# A Nanobody Against a RelE-Family Toxin: Design Notebook

The target is a bacterial toxin of the RelE family, the toxin half of a toxin-antitoxin pair; the sequence may be one domain of it. The binder is a nanobody of 115 residues. Structures and outcomes alike are computed: each comparison reflects how a structure prediction model rates the variant's interface, and nothing here is measured. Both chains are numbered sequentially from their first residue.

Target sequence: MAIRSFLHPGLERFARTGDTSGIVAQHAPKLNQLLAQLSFSGGSSLHLKQVPGFHSVKLKFQTELYAVKVNASWRLIFRIENGEICDLDYVQYH

Starting binder sequence: EVQLVESGGGLVQTGDSLRLSCAASGSTRRIYLMAWFRQAPGKQRELVARVTAGGSTKYADFAKVRFTISRDTAKQTVYLQMSSLRPEDTAVYYCAVSEIDDAYWGQGTQVTVSS

Structure prediction before any mutation:
Amino acid sequence: MAIRSFLHPGLERFARTGDTSGIVAQHAPKLNQLLAQLSFSGGSSLHLKQVPGFHSVKLKFQTELYAVKVNASWRLIFRIENGEICDLDYVQYH
Amino acid sequence: EVQLVESGGGLVQTGDSLRLSCAASGSTRRIYLMAWFRQAPGKQRELVARVTAGGSTKYADFAKVRFTISRDTAKQTVYLQMSSLRPEDTAVYYCAVSEIDDAYWGQGTQVTVSS
Repeated sequence: MAIRSFLHPGLERFARTGDTSGIVAQHAPKLNQLLAQLSFSGGSSLHLKQVPGFHSVKLKFQTELYAVKVNASWRLIFRIENGEICDLDYVQYH
Repeated sequence: EVQLVESGGGLVQTGDSLRLSCAASGSTRRIYLMAWFRQAPGKQRELVARVTAGGSTKYADFAKVRFTISRDTAKQTVYLQMSSLRPEDTAVYYCAVSEIDDAYWGQGTQVTVSS
């Protein structure tokens, strides 16, 4: 379906309630857009390729980790399992 | 740097059980995956099992019934419970972990299963 699980409690709270206290507040409009796009895509690579900055993150023993760009230094990181987005995380590169 | 210390290997008899442990230290970022690989003499290193930060597991076909991977996030430790061991399970077992851009390997622990 959509987003099955979160690793980042602040992002999860934002996604459920709009509470920005656990995220960078200035990211809220972009995060809303990305969350909607990820929920719509359902893990489909054809739909995910339309999301800005979508790419696979190469791990030496796993190729299923993916990223989309929040801005120059922030990413959403996730896995795709059974057509659903799992373990959604919100991280700063740097 | 992340450092990995494996333990729990040794010489056992066919049918025995062993529990391997691997403790990760020095990580400053989320560890997204923890895994066990093995390498038998003359063979290529192969995945045994891996567990994600969210708790999802995956096993090689040979391990699905007899082995169980688990992790303790508080201790940053991954375990491999091996049951019904066979001589063909003889190998060096390696712990591996992955952060988003970096992966780290342990030195390996020898498991030898005699008939």

In the starting model, all three binder loops meet the target. In CDR1, Arg30 forms a salt bridge with target Asp89 and hydrogen-bonds to the backbone of target Leu7, while Tyr32 lies among target Leu7, Leu65 and Ile77 and hydrogen-bonds to Asp89. Binder Leu33, Ala35, Phe37, Ala96 and Ser98 gather around target Phe61. In CDR2, Thr52 and Ala53 reach target Arg79, Asp87 and Leu7. In CDR3, Ile100 packs against target Ile77 and Tyr93, and Ala103 rests on target Lys60.

## 1. Glycine 54 and lysine 58

Two CDR2 mutations come together: glycine 54 to asparagine and lysine 58 to isoleucine. Gly54 only grazes target Leu7 and Asp87, and Lys58 has no steady contact. The design ranks far worse than the start, which remains the best design so far. The model finds no dependable placement for the variant, so there are no new contacts to read. Asparagine is bulkier than glycine, and isoleucine gives up a positive charge; either could contribute, and the pair cannot be separated.

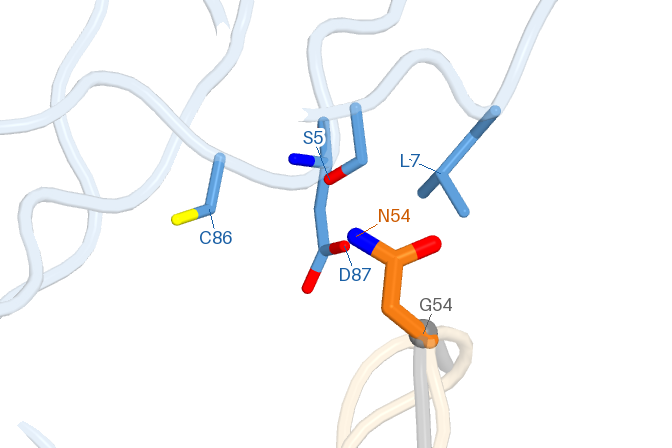
Glycine 54 to asparagine near target Leu7 and Asp87, with the old side chain gray, the new one orange and the target blue; the variant is laid onto the earlier pose. These views use one predicted model apiece and draw its polar contacts as dashes; the text goes by what most predictions agree on, which may be fewer bonds.

## 2. Serine 56 and lysine 58

CDR2 changes again: serine 56 to proline, with lysine 58 to leucine. Ser56 lightly touches target Arg79 and Glu81; Lys58 still has no steady partner. Predicted affinity falls sharply, and the start stays in place. Again the binder has no reliable modelled position. Proline is rigid and may disturb the loop, though the loss of lysine's charge is an equally open explanation.

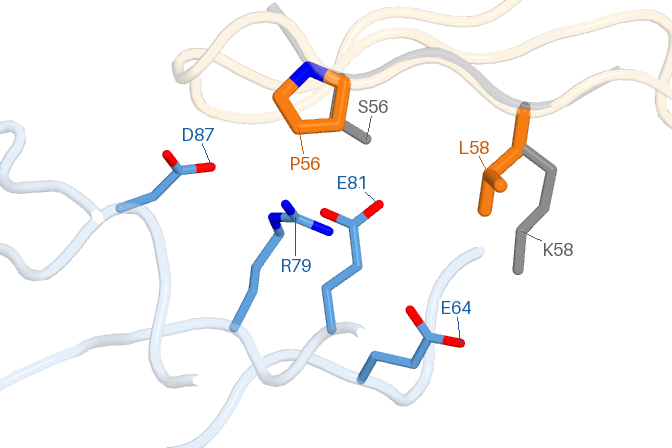
Serine 56 to proline and lysine 58 to leucine near target Arg79, Glu81 and Asp87, laid onto the earlier pose.

## 3. Alanine 35 and alanine 96

Two small residues facing target Phe61 grow: alanine 35 (CDR1) to valine and alanine 96 (CDR3) to isoleucine. Both alanines pack against that ring. The modelled interaction becomes far weaker, so the start is kept. No trustworthy pose emerges for the variant. The likely reason is size: the added bulk may crowd the space around Phe61, but the model does not show which residue matters more.

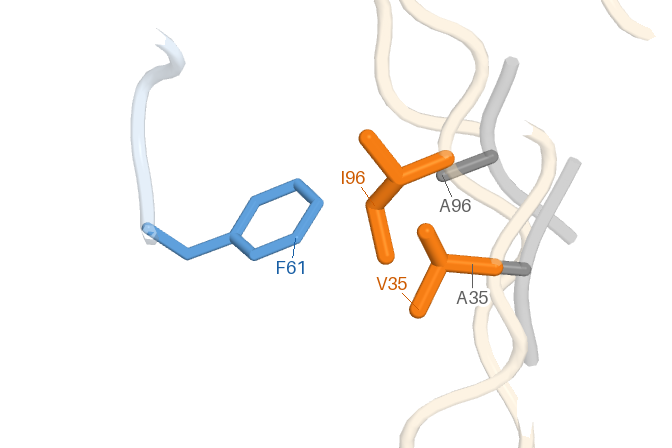
Alanine 35 to valine and alanine 96 to isoleucine beside target Phe61.

## 4. Aspartate 101 to serine

This single mutation is in CDR3, where Asp101 makes only slight contact with target Tyr93. The design is predicted to bind more weakly than the start, which is not replaced. The variant's placement is too uncertain to give new contacts. Serine removes a negative charge, which may matter, but so slight an original contact does not explain the loss.

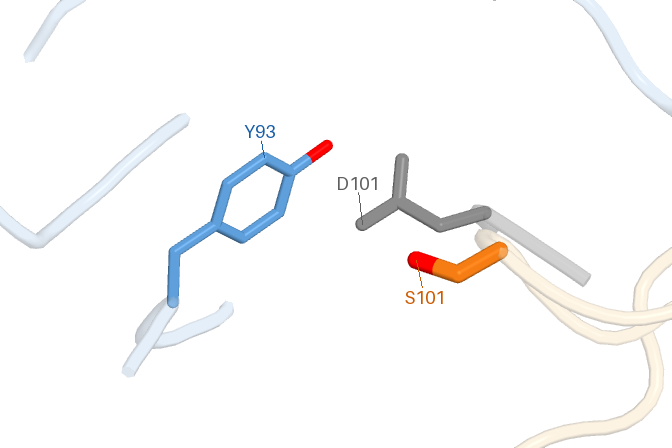
Aspartate 101 to serine near target Tyr93.

## 5. Tyrosine 32 and serine 56

Tyrosine 32 changes to phenylalanine and serine 56 to arginine. Tyr32 packs on target Leu7, Leu65, Ile77 and Asp89 and hydrogen-bonds to Asp89; Ser56 skims target Arg79 and Glu81. The result ranks far worse, leaving the start as the best design so far. No confident arrangement is modelled. Phenylalanine keeps the ring but lacks the hydroxyl needed for a side-chain hydrogen bond, while Arg56 brings positive charge near Arg79. Either could hurt.

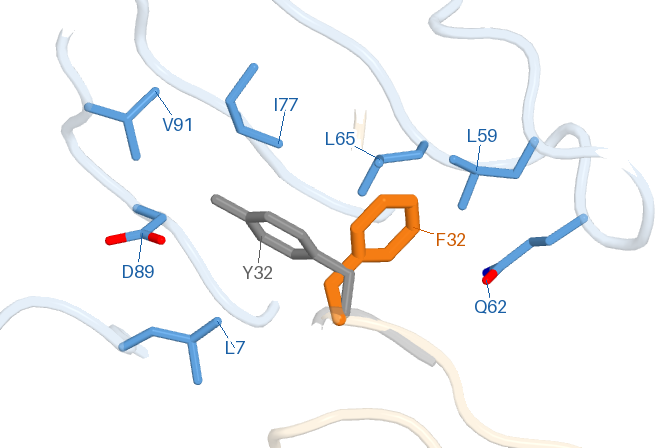
Tyrosine 32 to phenylalanine among target Leu7, Leu65, Ile77 and Asp89, laid onto the earlier pose.

## 6. Threonine 28 and isoleucine 100

Threonine 28 in CDR1 changes to lysine, and isoleucine 100 in CDR3 to leucine. Thr28 has no steady target contact; Ile100 packs on target Ile77 and Tyr93. Predicted affinity rises, and this becomes the best design so far, carrying both mutations forward. Leu100 keeps the same two partners, Lys28 still touches nothing steadily, and Leu33 loses its packing on target Leu59. Leucine suits this greasy patch as isoleucine did, but the contacts do not account for the gain or divide the credit.

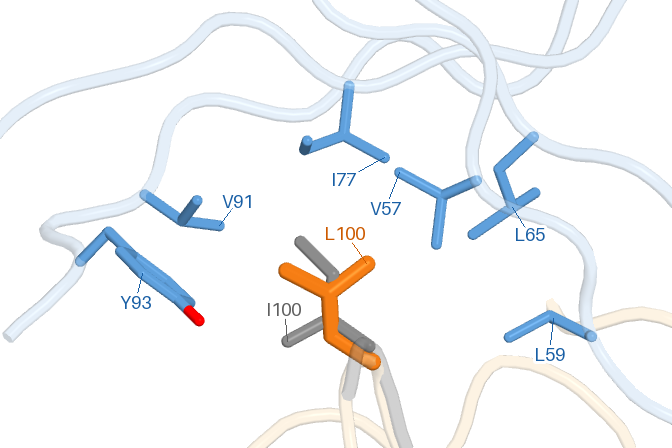
Isoleucine 100 to leucine near target Ile77, Val91 and Tyr93.

## 7. Tyrosine 32 to aspartate

In the new best design, Tyr32 packs on target Leu7, Leu65 and Ile77 and hydrogen-bonds to Asp89. Here it alone becomes aspartate. The design is predicted to bind far more weakly, and the previous best stands. The variant has no settled pose. The probable cause is plain: aspartate loses the aromatic ring amid greasy neighbors and places a negative charge near another one, Asp89.

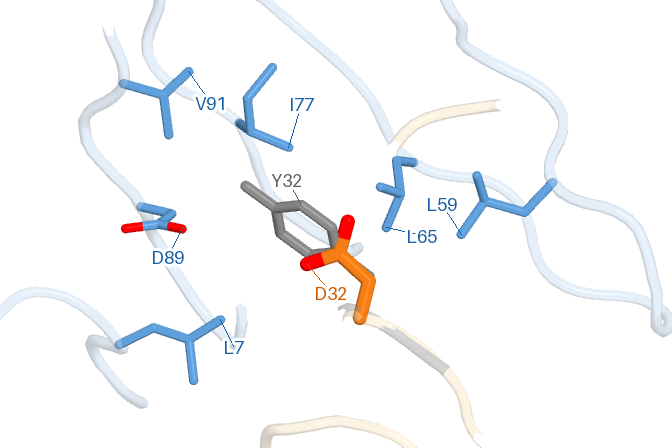
Tyrosine 32 to aspartate near target Leu7, Leu65, Ile77 and Asp89, laid onto the earlier pose.

## 8. Arginine 30 and valine 97

Arginine 30 changes to leucine and valine 97 to glycine. Arg30 holds its salt bridge with target Asp89 and its hydrogen bond to the backbone of Leu7; Val97 lightly meets target Phe61. This design ranks worse, and the best does not change. The pose shifts: Leu30 now packs on target Tyr93, Gly97 grazes Leu59, and Leu33 and Ala35 both leave Phe61. Leucine cannot replace arginine's charge opposite Asp89, a likely part of the loss, though Val97 changed too.

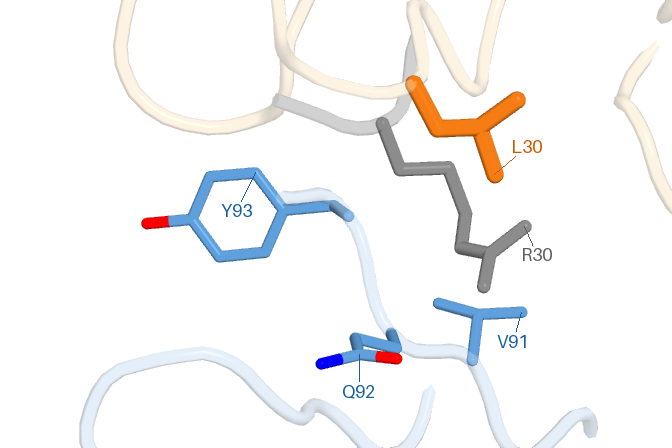
Arginine 30 to leucine near target Val91, Gln92 and Tyr93, with the old binder laid onto the new pose.

## 9. Tyrosine 32, alanine 96 and glutamate 99

Three mutations arrive together: tyrosine 32 to glycine, alanine 96 to isoleucine and glutamate 99 to isoleucine. Tyr32 has the contacts described above, Ala96 packs on target Phe61, and Glu99 slightly touches target Leu59. The modelled interaction is far weaker, so nothing is carried forward. No clear placement is found. Glycine removes the whole tyrosine side chain, and isoleucine adds bulk at Phe61; both are plausible causes, neither isolated.

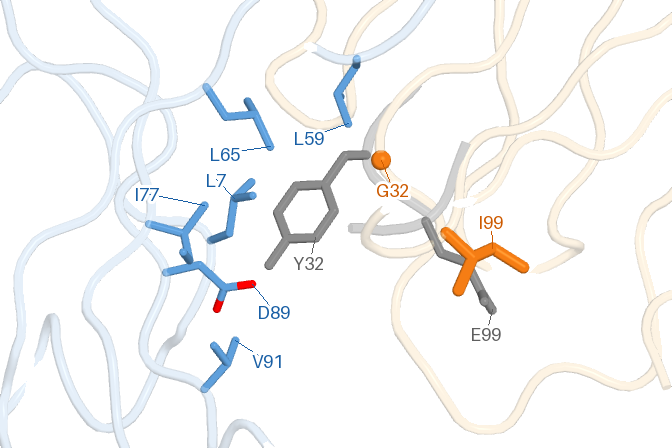
Tyrosine 32 to glycine and glutamate 99 to isoleucine near target Leu7, Leu59, Leu65 and Asp89, laid onto the earlier pose.

## 10. Arginine 30, tyrosine 32 and alanine 35

CDR1 changes at three places: arginine 30 to glutamine, tyrosine 32 to asparagine and alanine 35 to tryptophan. These replace the charged partner of target Asp89, the ring among Leu7, Leu65 and Ile77, and a small residue on Phe61. The design ranks worse than the best so far, which is retained. The binder adopts a different pose, with Gln30 just reaching target His94, Asn32 packing on Tyr93 and hydrogen-bonding to the backbone of His94, and Trp35 on Leu65. Loss of charge, loss of the ring and added bulk may all contribute.

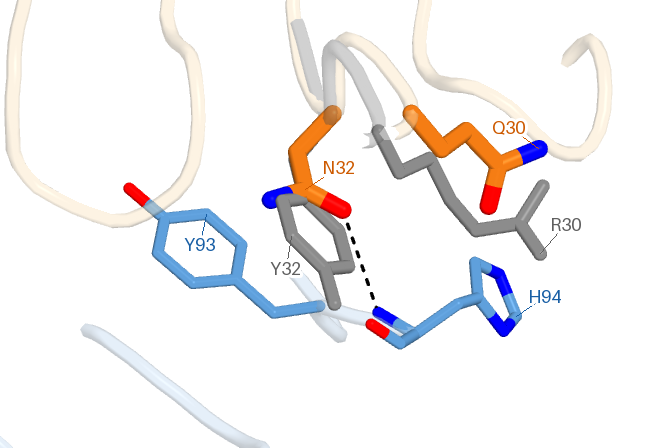
Arginine 30 to glutamine and tyrosine 32 to asparagine near target Tyr93 and His94, with the old binder laid onto the new pose.

## 11. Isoleucine 31, serine 98 and glutamate 99

Isoleucine 31 changes to leucine, serine 98 to aspartate and glutamate 99 to threonine. Ile31 has no steady contact, while Ser98 and Glu99 only lightly touch the target, Ser98 at Leu59 and Phe61 and Glu99 at Leu59. The design is predicted to bind more tightly, and it becomes the best design so far with all three mutations. Asp98 now packs on target Leu59, Lys60 and Phe61 and hydrogen-bonds to the backbone of Lys60, Phe61 and Gln62. Its negative charge also suits nearby Lys60. That is a reasonable source of the gain, but the mutations are not separated.

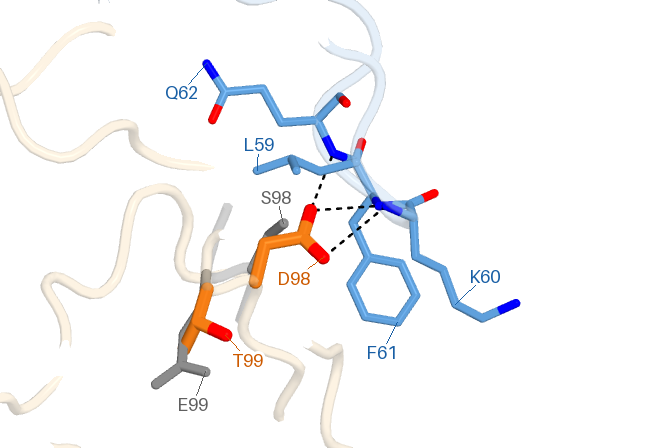
Serine 98 to aspartate and glutamate 99 to threonine near target Leu59, Lys60, Phe61 and Gln62.

## 12. Aspartate 98 to tyrosine

The newly placed Asp98, with its backbone hydrogen bonds along target residues 60 to 62, changes alone to tyrosine. Predicted affinity drops steeply, and Asp98 is kept. Tyr98 packs on target Val57, Leu59 and Leu65 instead, the pose shifts, and Arg30 loses its contacts with Leu7. The larger, uncharged ring apparently cannot stand in for the compact, charged aspartate, even with greasy contacts of its own.

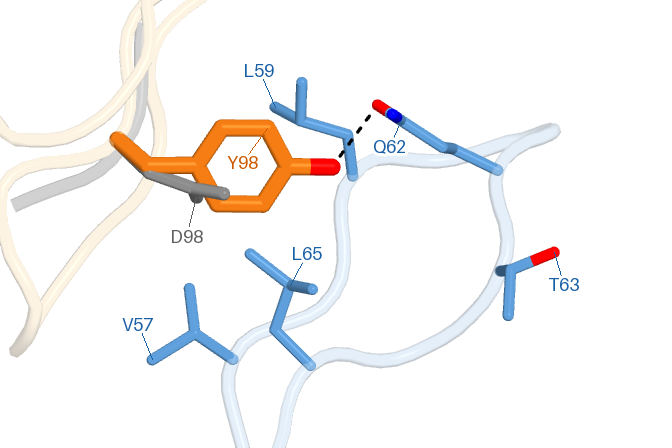
Aspartate 98 to tyrosine near target Val57, Leu59, Gln62 and Leu65, with the old binder laid onto the new pose.

## 13. Aspartate 101 to asparagine

Asp101, now without a steady target contact, changes to the similarly sized but neutral asparagine. The design ranks worse, and the best is unchanged. Asn101 has no steady contact either, and binder Arg50 even gains a hydrogen bond to target Thr63. The lost negative charge may matter, as it may have with serine here, but the contacts do not show how.

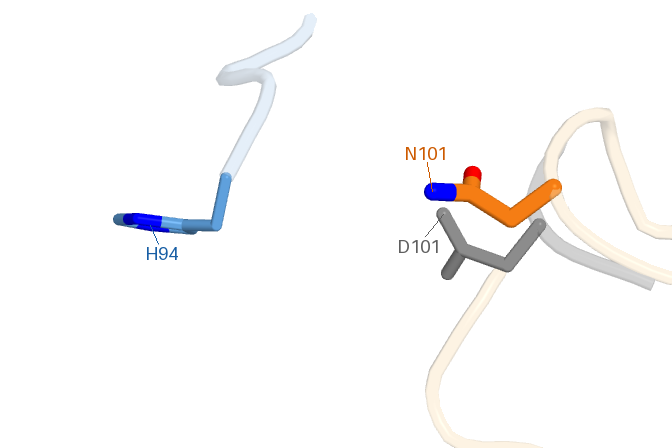
Aspartate 101 to asparagine near target His94.

## 14. Alanine 103 to glycine

In CDR3, Ala103 packs on target Lys60 and Phe61. It changes, alone, to glycine. The modelled interaction gets stronger, making this the best design so far, with Gly103 carried forward. Gly103 only lightly touches the same two residues, and binder Arg50 now lies near the like-charged Arg79. Fewer contacts do not explain a gain; perhaps the smaller residue lets the loop settle more easily.

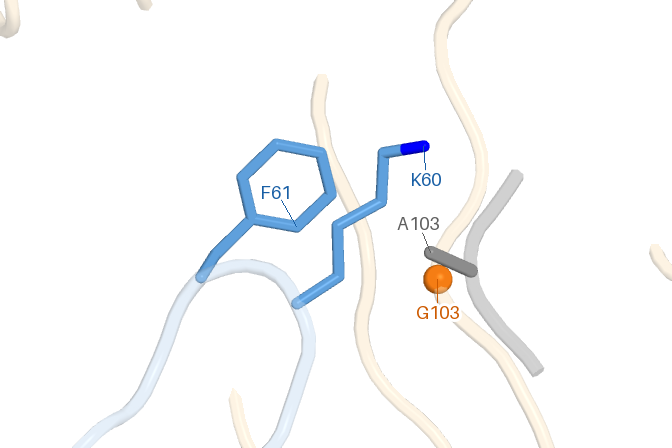
Alanine 103 to glycine near target Lys60 and Phe61.

## 15. Aspartate 98 and glycine 103

Aspartate 98 changes to asparagine and glycine 103 to arginine. Asp98 has its packing and backbone hydrogen bonds at target residues 59 to 62; Gly103 lightly touches Lys60 and Phe61. The design ranks far worse and is set aside. Asn98 still packs on Leu59 and Phe61 but loses the hydrogen bonds, while Arg103 packs on Lys60 and Phe61. Charge offers a likely reason: a negative group disappears near Lys60 and a positive one arrives, though the two effects are not isolated.

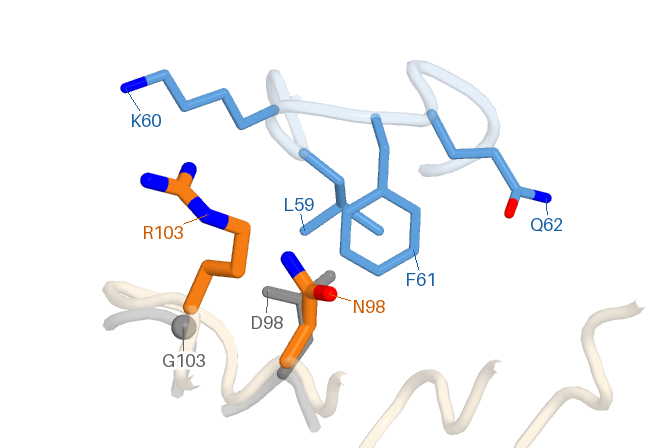
Aspartate 98 to asparagine and glycine 103 to arginine near target Leu59, Lys60, Phe61 and Gln62.

## 16. Serine 56, glycine 103 and tyrosine 104

Serine 56 changes to glycine, glycine 103 to leucine and tyrosine 104 to lysine. Ser56 grazes target Arg79 and Glu81, Gly103 touches Lys60 and Phe61, and Tyr104 slightly meets Phe61. The design is predicted to bind much more weakly, and the previous best remains. Leu103 packs on Lys60 and Phe61, but Gly56 and Lys104 have no steady contact, and Asp98 loses its packing on Phe61 and its hydrogen bond to that residue's backbone. Bulk at 103 may disturb Asp98, but the other mutations could share the blame.

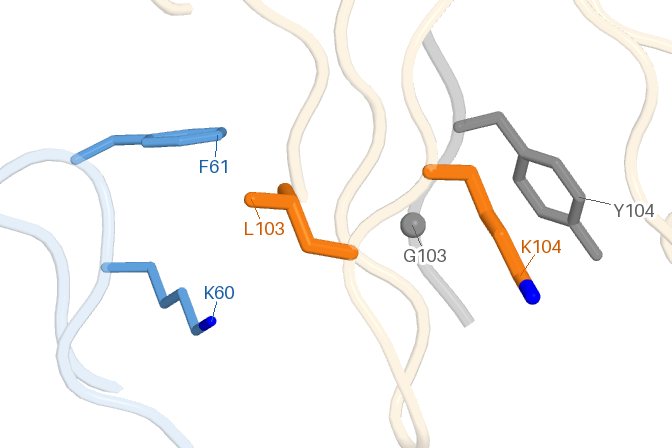
Glycine 103 to leucine and tyrosine 104 to lysine near target Lys60 and Phe61.

## The best design overall

The best design is the one from the alanine 103 to glycine step. It carries Lys28, Leu31, Asp98, Thr99, Leu100 and Gly103, and ranks far better than the start in the predictions.

Final binder sequence: EVQLVESGGGLVQTGDSLRLSCAASGSKRRLYLMAWFRQAPGKQRELVARVTAGGSTKYADFAKVRFTISRDTAKQTVYLQMSSLRPEDTAVYYCAVDTLDDGYWGQGTQVTVSS

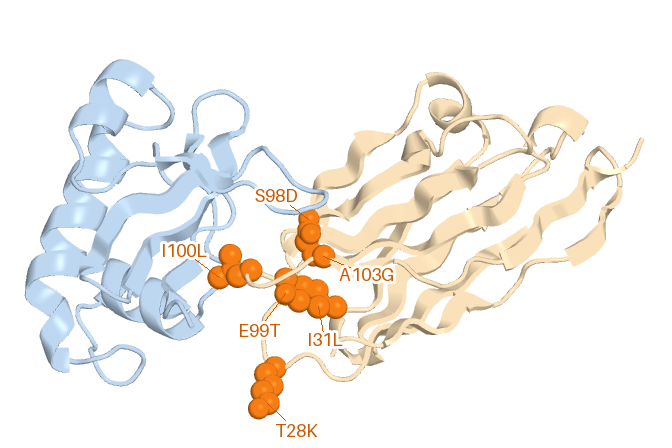
The whole final complex, with the target pale blue, the binder pale orange and the side chains that differ from the start shown as orange spheres.

## What this target wants from a binder

The predictions favor a CDR1 that pairs charge with an aromatic ring. Position 30 suits arginine, which can meet target Asp89 and the backbone of Leu7; leucine and glutamine both accompany losses, always beside other mutations. Position 32 favors tyrosine. Aspartate fails there on its own, and phenylalanine, glycine and asparagine do poorly in company, so both ring and hydroxyl seem worth keeping.

Around target Phe61, small residues at 35 and 96 look safest, since every larger replacement tried coincides with a loss, though never alone. Position 98 favors aspartate, which reaches the backbone of target residues 60 to 62. Tyrosine is a poor substitute by itself, and asparagine is doubtful because it was tried only with Arg103. Position 103 favors glycine over alanine; arginine and leucine belong to much weaker designs, but their own effects are unproven.

Leucine is well tolerated at 100, against the target's greasy surface. Aspartate is best kept at 101, where serine and asparagine each lower the prediction for reasons the contacts leave unclear. In CDR2, changes at 54, 56 and 58 all accompany large losses, so caution is sensible there, although none was tested alone. Above all, the predictions advise against adding bulk around Phe61, positive charge beside Lys60, or negative charge beside Asp89.